Mutational analysis of a nanobody designed against protein ren

Protein ren of Enterobacteriaceae presented a mixed chemical problem: a largely helical site where leucines lay among charged and polar side chains. A binder had to cover nonpolar surface while accommodating the charges beside it. All structures and binding outcomes here were computed, not measured, and reflect how a prediction model judged each interface.

Target sequence: MSAKTMKGKQAILRYLETHKTFTAKDVATECGMTINCITKNALDLERARKIVLVSKVWRTVTYRLATPEEQDGTGAQLH

Starting nanobody: QVQLQESGGGLVAAGGSLRLSCAASGNIRGIIAMGWYRQAPGKERELVASIILGILERYADSVKGRFTISRDNAKNTVYLAMASLKPEDTAVYYCAARSYSGILRDPRSVSAYAYWGQGTQVTVSS

Folding the sequences together gives this model.
């Protein structure tokens, strides 16, 4: 995993320390990375069951931290 | 209930190294973060290092470049590798863990952690 890829995932989780949800634009704006970079990292975290979709309105995808059940896949509800 | 058991503390000469371990047991499903705090005599407990979801590592400025936090998922154990130890690192080191709460919370806040170990003494002699 590259240093840039790890930085993007760390930026997302750092943002979630003080916010319940995020969009790629929110995180990119705060950390100075590109929206495309954060989008890629968010997809990786979603695939790993660390975050889940809250909503998708046009091109804007909103995520939140997955619950333990969602991380296990036992009670997960993917949107 | 989660139980945390620290080990690896002791007496070491300045410039030396130690590795602390914290084994988690009990109802550990849902633990999303673990970390290390320390408390020197007469001082408040302060964050040393934390790791969230195996991804987000945080370190106190005073230990950056010298300490490394890591996690062994198979053993449900978190480690603190301490190198280039200084007398100022002398403290009781506590393992802490928290479960999901909808938000990750700032790991520098003691209130972010629901579970605590008993502590292990680290003493660094000059």
């Amino acid at each position: 995993m590259s240093a840039k890829t790890m930085k993007g995932k760390q930026a997302i989780l750092r943002y979630l320390e003080t916010h319940k949800t995020f969009t790629a634009k929110d995180v990119a704006t705060e950390c100075g990375m590109t929206i495309n970079c954060i989008t890629k990292n968010a997809l990786d975290l979603e695939r790993a069951r660390k975050i889940v979709l809250v909503s998708k309105v046009w091109r804007t995808v909103t995520y939140r931290l997955a619950t333990p059940e969602e991380q296990d896949g036992t009670g997960a509800q993917l949107h | 209930q989660v139980q945390l058991q620290e080990s690896g503390g002791g007496l070491v000469a300045a410039g030396g190294s130690l590795r602390l371990s914290c084994a988690a047991s009990g109802n550990i499903r849902g633990i999303i973060a673990m970390g290390w705090y320390r408390q020197a005599p007469g001082k408040e407990r302060e964050l040393v290092a934390s790791i969230i979801l195996g991804i987000l590592e945080r370190y106190a400025d005073s230990v950056k470049g010298r300490f490394t936090i890591s996690r062994d998922n198979a053993k449900n154990t978190v480690y603190l590798a301490m190198a280039s130890l200084k007398p100022e690192d002398t403290a009781v080191y506590y393992c802490a863990a928290r479960s999901y709460s909808g938000i990750l919370r700032d790991p520098r806040s003691v209130s972010a952690y629901a579970y605590w170990g008993q502590g292990t003494q680290v003493t660094v002699s000059s």

Residues were numbered sequentially along each chain, without an antibody scheme. All mutations were in the nanobody, and each variant was compared with the parent, the best design up to that point.

Variant 1. I103->Y replaced a CDR3 residue that only grazed target L16, E17 and H19. Predicted binding showed essentially no change, and the parent was retained. The tyrosine lay against target L16, E17 and L65 and hydrogen-bonded to the backbone of L13, but these contacts brought no evident benefit.

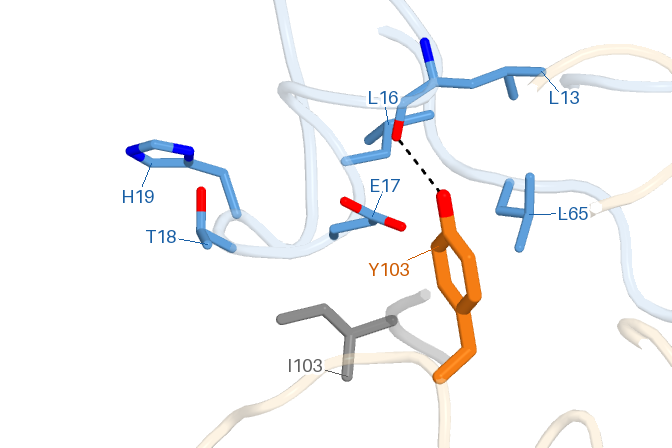
I103->Y near target L13, L16, E17 and L65, with the old side chain gray, the new one orange and target residues blue. Each close-up shows one of several predicted models, with close polar atoms joined by dashes; the text goes by what most predictions agree on, which may be fewer bonds.

Variant 2. L53->F altered a CDR2 leucine resting on target L13 and K50. The binder's modelled hold was about the same, so the parent stood. Phenylalanine kept those contacts and also reached target L65 and Q71, suggesting that the position had room for a ring but no particular need of one.

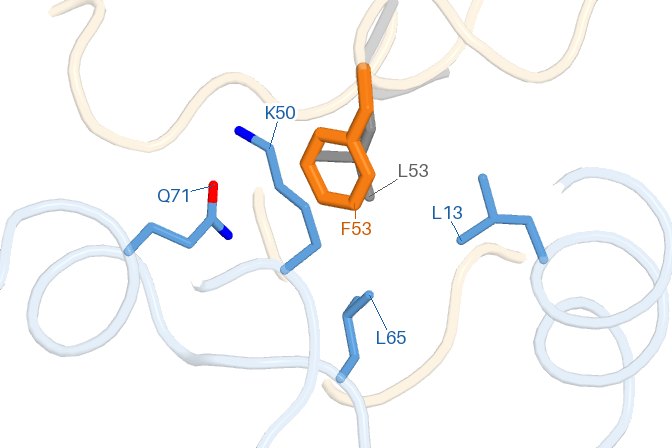
L53->F with target L13, K50, L65 and Q71.

Variant 3. G30->E + R58->D changed a CDR1 glycine at the edge of target P68 and a CDR2 arginine that formed a salt bridge with target E17, close to the like-charged R14. Predicted affinity declined, and the pair was discarded. The model could not place the binder reliably. Aspartate may have turned attraction to E17 into repulsion, although the loss of a flexible glycine could also have contributed.

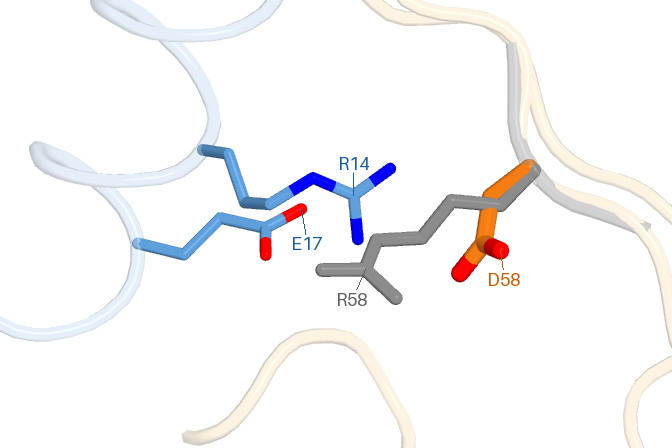
R58->D laid onto the parent's pose, with target R14 and E17.

Variant 4. D106->N removed a CDR3 negative charge in marginal contact with target E17. The computed consequence for binding was negligible, and the parent was kept. Asparagine remained just as peripheral, while binder R58 settled against E17. Any repulsion from the original aspartate had probably been minor.

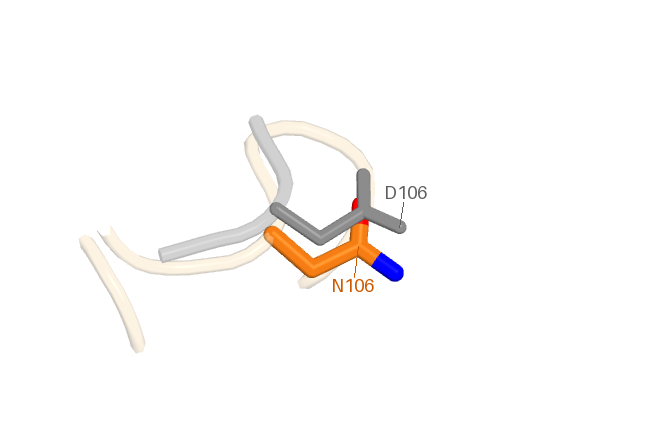
D106->N, with no target residue close enough to be drawn.

Variant 5. I52->F + P107->Y replaced a CDR2 residue that brushed target L13 and E17 and a CDR3 residue that brushed E17. Predicted binding moved upward, and this variant became the parent. F52 lay against target L13, E17 and L65, and Y107 against E17. Binder R29 gained contact with target E69 and binder I103 with L65, while binder L104 left target L16 and E17. The rings plausibly filled loosely occupied space, but their contributions were not separated.

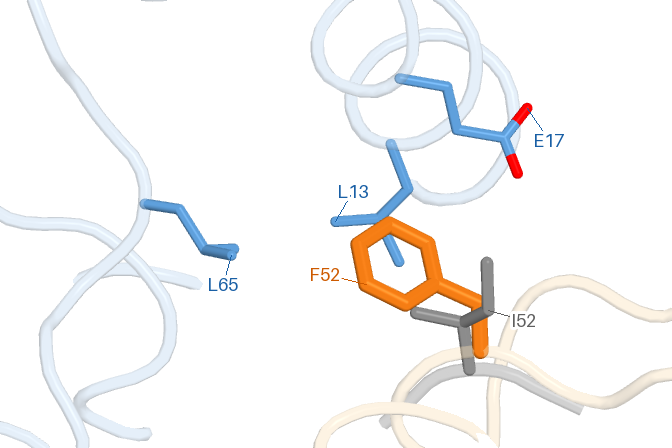
I52->F with target L13, E17 and L65.

Variant 6. R98->N changed a CDR3 arginine at the fringe of target E17. The modelled hold weakened, and the mutation was dropped. Asparagine made no persistent target contact, and the recently gained contacts of binder R29, I103 and Y107 disappeared. The arginine may have supported the loop's shape or offered a favorable charge near E17.

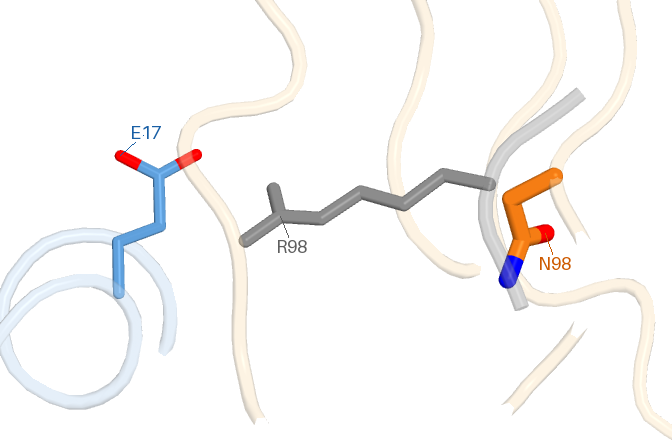
R98->N with target E17.

Variant 7. I55->A + L56->T shortened neighboring CDR2 residues. I55 had rested on target K9 and L13, with a backbone hydrogen bond to Q10, and L56 on target Q10, L13 and R14. Predicted affinity fell sharply, leaving the parent in place. No dependable binding pose emerged. Together, the smaller side chains probably removed too much nonpolar cover from this helix.

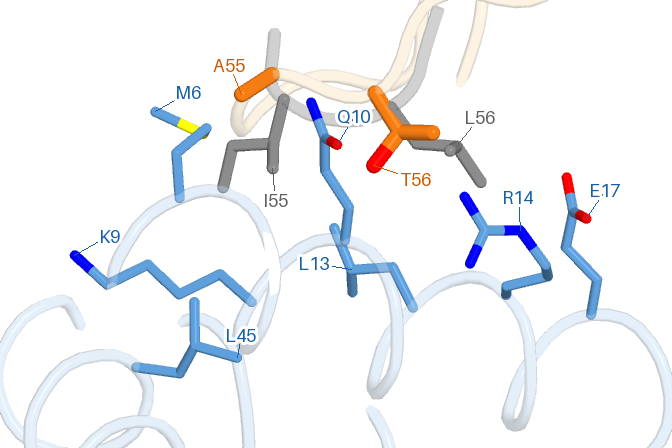
I55->A + L56->T laid onto the parent's pose, with target residues including K9, Q10, L13 and R14.

Variant 8. L56->R + L104->E put charges in place of two leucines, the first against target Q10, L13 and R14, the second now against target H19 and K20. Binding was predicted to be far worse, and neither mutation was kept. The binder's position became uncertain. Arginine could have been repelled by R14 and poorly suited to covering L13, but the pair did not isolate that effect.

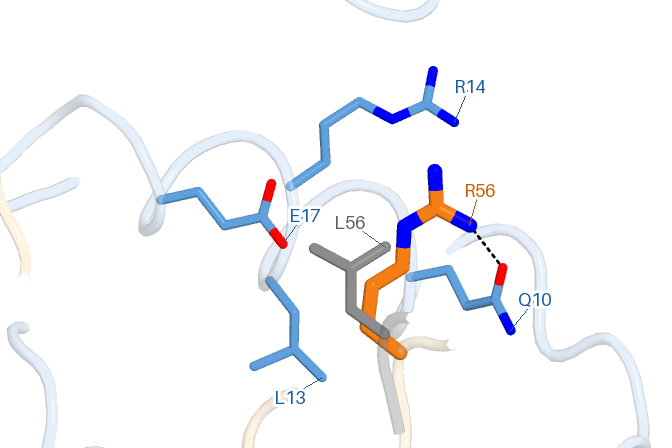
L56->R with target Q10, L13, R14 and E17.

Variant 9. L104->D changed only the CDR3 leucine lying against target H19 and K20. Predicted binding rose, giving a new parent. Aspartate made only glancing contact with K20, so packing did not explain the gain, though attraction to that lysine may have helped. The tolerance of an acid here pointed toward L56->R as the main liability in variant 8, without proving it.

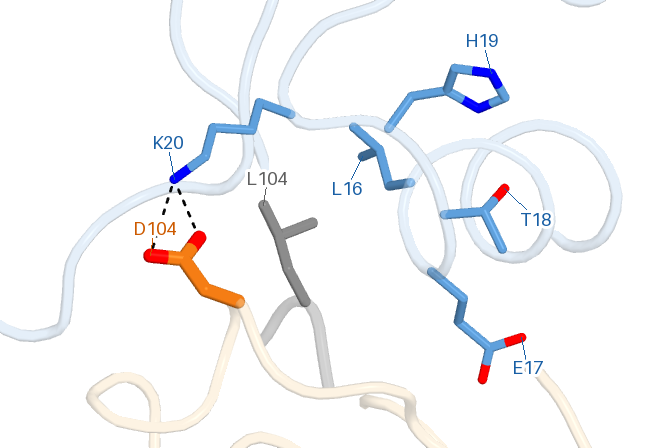
L104->D with target L16, E17, T18, H19 and K20.

Variant 10. L53->M returned to the CDR2 leucine on target L13 and K50. The modelled hold strengthened, and the mutation was carried forward. Methionine kept both contacts, reached target L65 and formed a backbone hydrogen bond with K50, which binder I55 now also touched. Phenylalanine had reached L65 without benefit in an earlier parent, so the gain may have come from a flexible side chain letting the loop settle against K50.

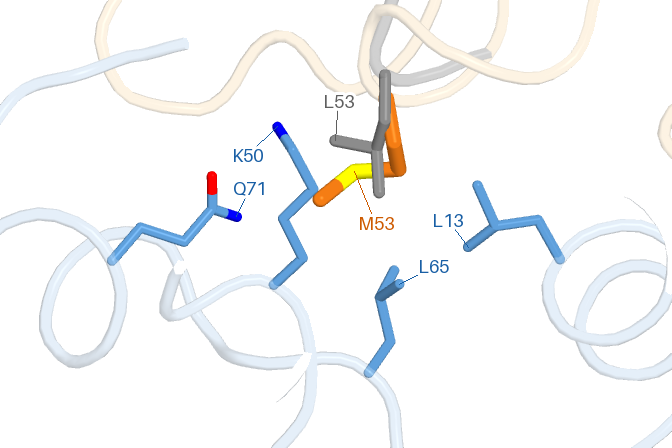
L53->M with target L13, K50, L65 and Q71.

Variant 11. I103->Y was tested again, now replacing an isoleucine that rested on target L65. Predicted affinity improved, and the variant became the parent. Tyrosine contacted target L16 and L65 and hydrogen-bonded to the backbone of L16, rather than that of L13 as in variant 1. The intervening mutations had presumably repositioned CDR3 so that the same side chain fitted more usefully.

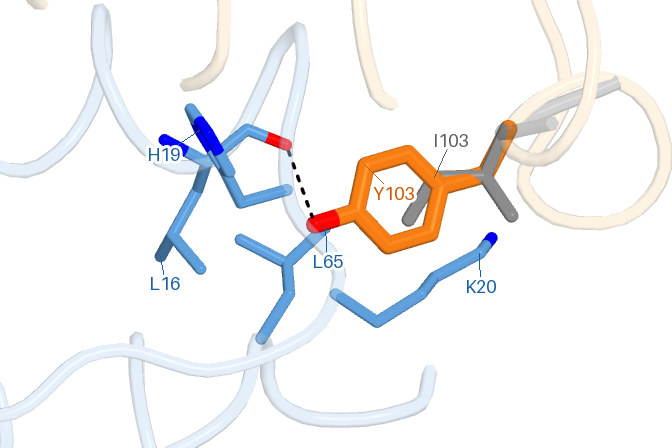
I103->Y with target L16, H19, K20 and L65.

Variant 12. I55->F + R58->F introduced rings into CDR2. I55 had contacted target K9, Q10, L13 and K50, with its backbone bonded to Q10, while R58 lay near target R14 and formed a salt bridge with E17. Computed binding worsened greatly, and the parent was retained. The model found no convincing arrangement of the complex. Crowding at position 55, loss of the salt bridge, or both could have been responsible.

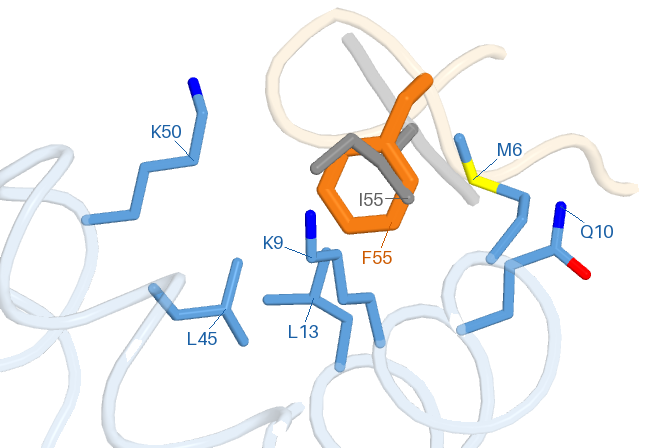
I55->F laid onto the parent's pose, with target residues including K9, Q10, L13 and K50.

Variant 13. G102->S + A114->D changed two CDR3 residues with no persistent target contact. The predicted effect on binding was favorable, and both were carried forward. Neither new residue engaged the target steadily, so the contacts offered no explanation. An effect on loop conformation was possible, but could not be assigned to either mutation.

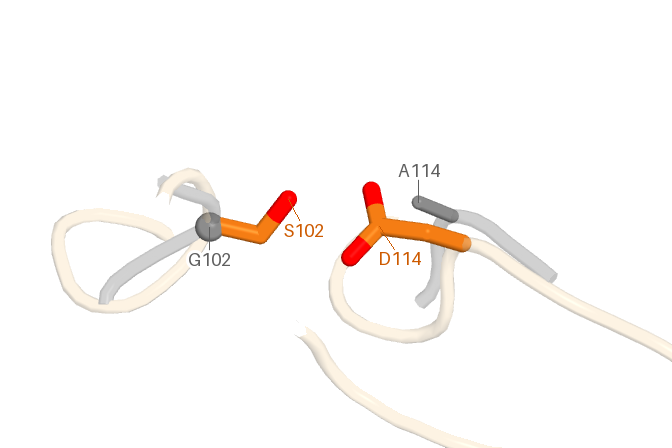
G102->S + A114->D, with no target residue close enough to be drawn.

Variant 14. Y100->V + Y103->S replaced two CDR3 tyrosines. Y100 had covered target L65, T67 and P68, and Y103 had covered target L16 and L65 while bonding to the L16 backbone. The modelled hold was much weaker, and the pair was discarded. Valine retained only P68, and serine made no lasting contact. Binder R58 gained contact with target R14, but binder I55 lost its K9 contact and Q10 hydrogen bond. Uncovering L65 probably unsettled the wider interface.

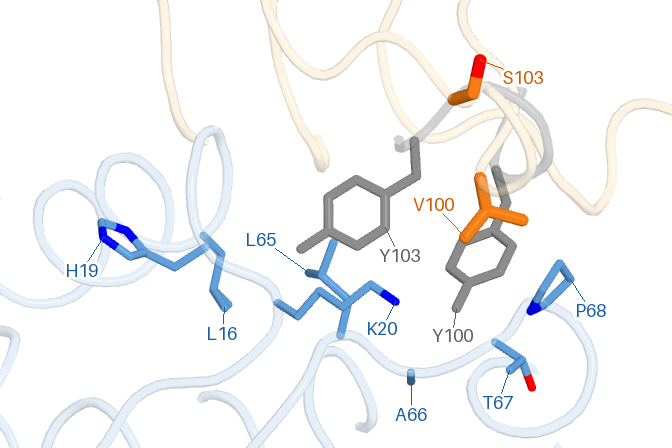
Y100->V + Y103->S with target residues including L16, L65, T67 and P68.

Variant 15. Y100->D changed only the tyrosine over target L65, T67 and P68. Predicted affinity dropped steeply, and the parent stood. Aspartate did not stay in contact with the target. Binder M53 lost its hydrogen bond to target K50, and binder I55 again lost its K9 contact and Q10 bond. A short, charged side chain was evidently ill suited to this largely nonpolar patch, where the ring may also have steadied CDR2 from a distance.

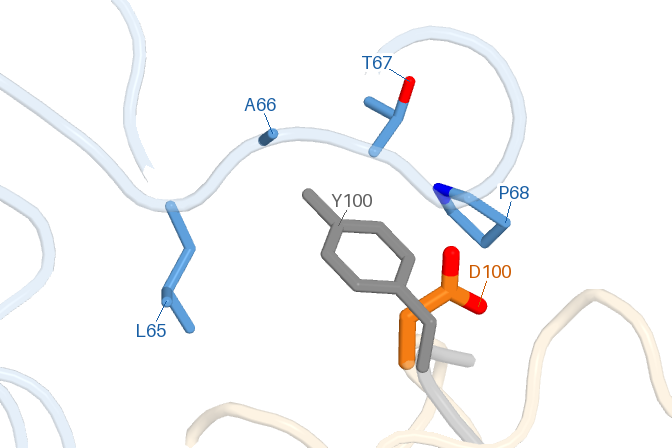
Y100->D with target L65, A66, T67 and P68.

Variant 16. Y103->V replaced the tyrosine that lay on target L16 and L65 and bonded to the L16 backbone. Binding was predicted to worsen, so tyrosine was retained. Valine merely grazed L65. Like isoleucine and serine at this position, it apparently lacked the reach to cover both leucines and supply the hydrogen bond.

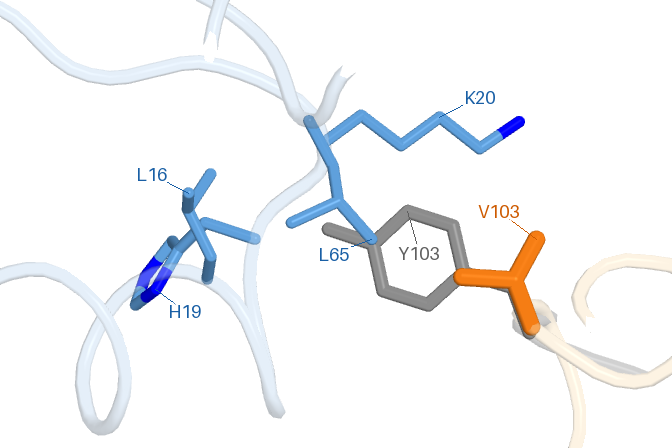
Y103->V with target L16, H19, K20 and L65.

The best design was variant 13, carrying I52->F + L53->M + G102->S + I103->Y + L104->D + P107->Y + A114->D. Its interface was modelled with confidence, and its predicted binding was far better than that of the starting nanobody.

Final nanobody: QVQLQESGGGLVAAGGSLRLSCAASGNIRGIIAMGWYRQAPGKERELVASIFMGILERYADSVKGRFTISRDNAKNTVYLAMASLKPEDTAVYYCAARSYSSYDRDYRSVSAYDYWGQGTQVTVSS

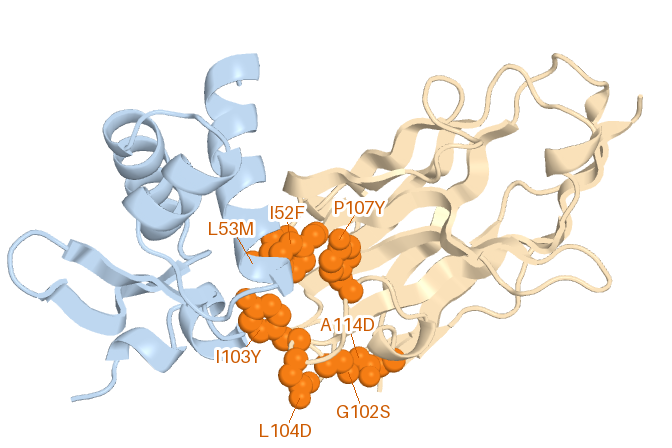
The final complex, with the target pale blue, the binder pale orange and side chains differing from the start shown as orange spheres.

Overall, the predictions favored broad nonpolar cover of target L13, L16 and L65. In CDR2, this came from an aromatic F52, a flexible M53 that also bonded to target K50, and medium-sized aliphatic I55 and L56 along the helix from target K9 to E17. In CDR3, they favored tyrosine at position 100 over target L65, T67 and P68 and, in the later loop context, at position 103 against L16. Around this core, binder R58 and R29 formed salt bridges with target E17 and D72, and Y107 lay on target E17 and T18. Arginine was preferred to asparagine at binder position 98, and aspartate to leucine at 104, near target K20.

The predictions argued against small side chains at binder positions 100 and 103, and especially against an acid at 100. On the evidence of paired mutations only, they also disfavored shrinking I55 and L56, enlarging I55, placing a positive charge at 56 or giving up R58.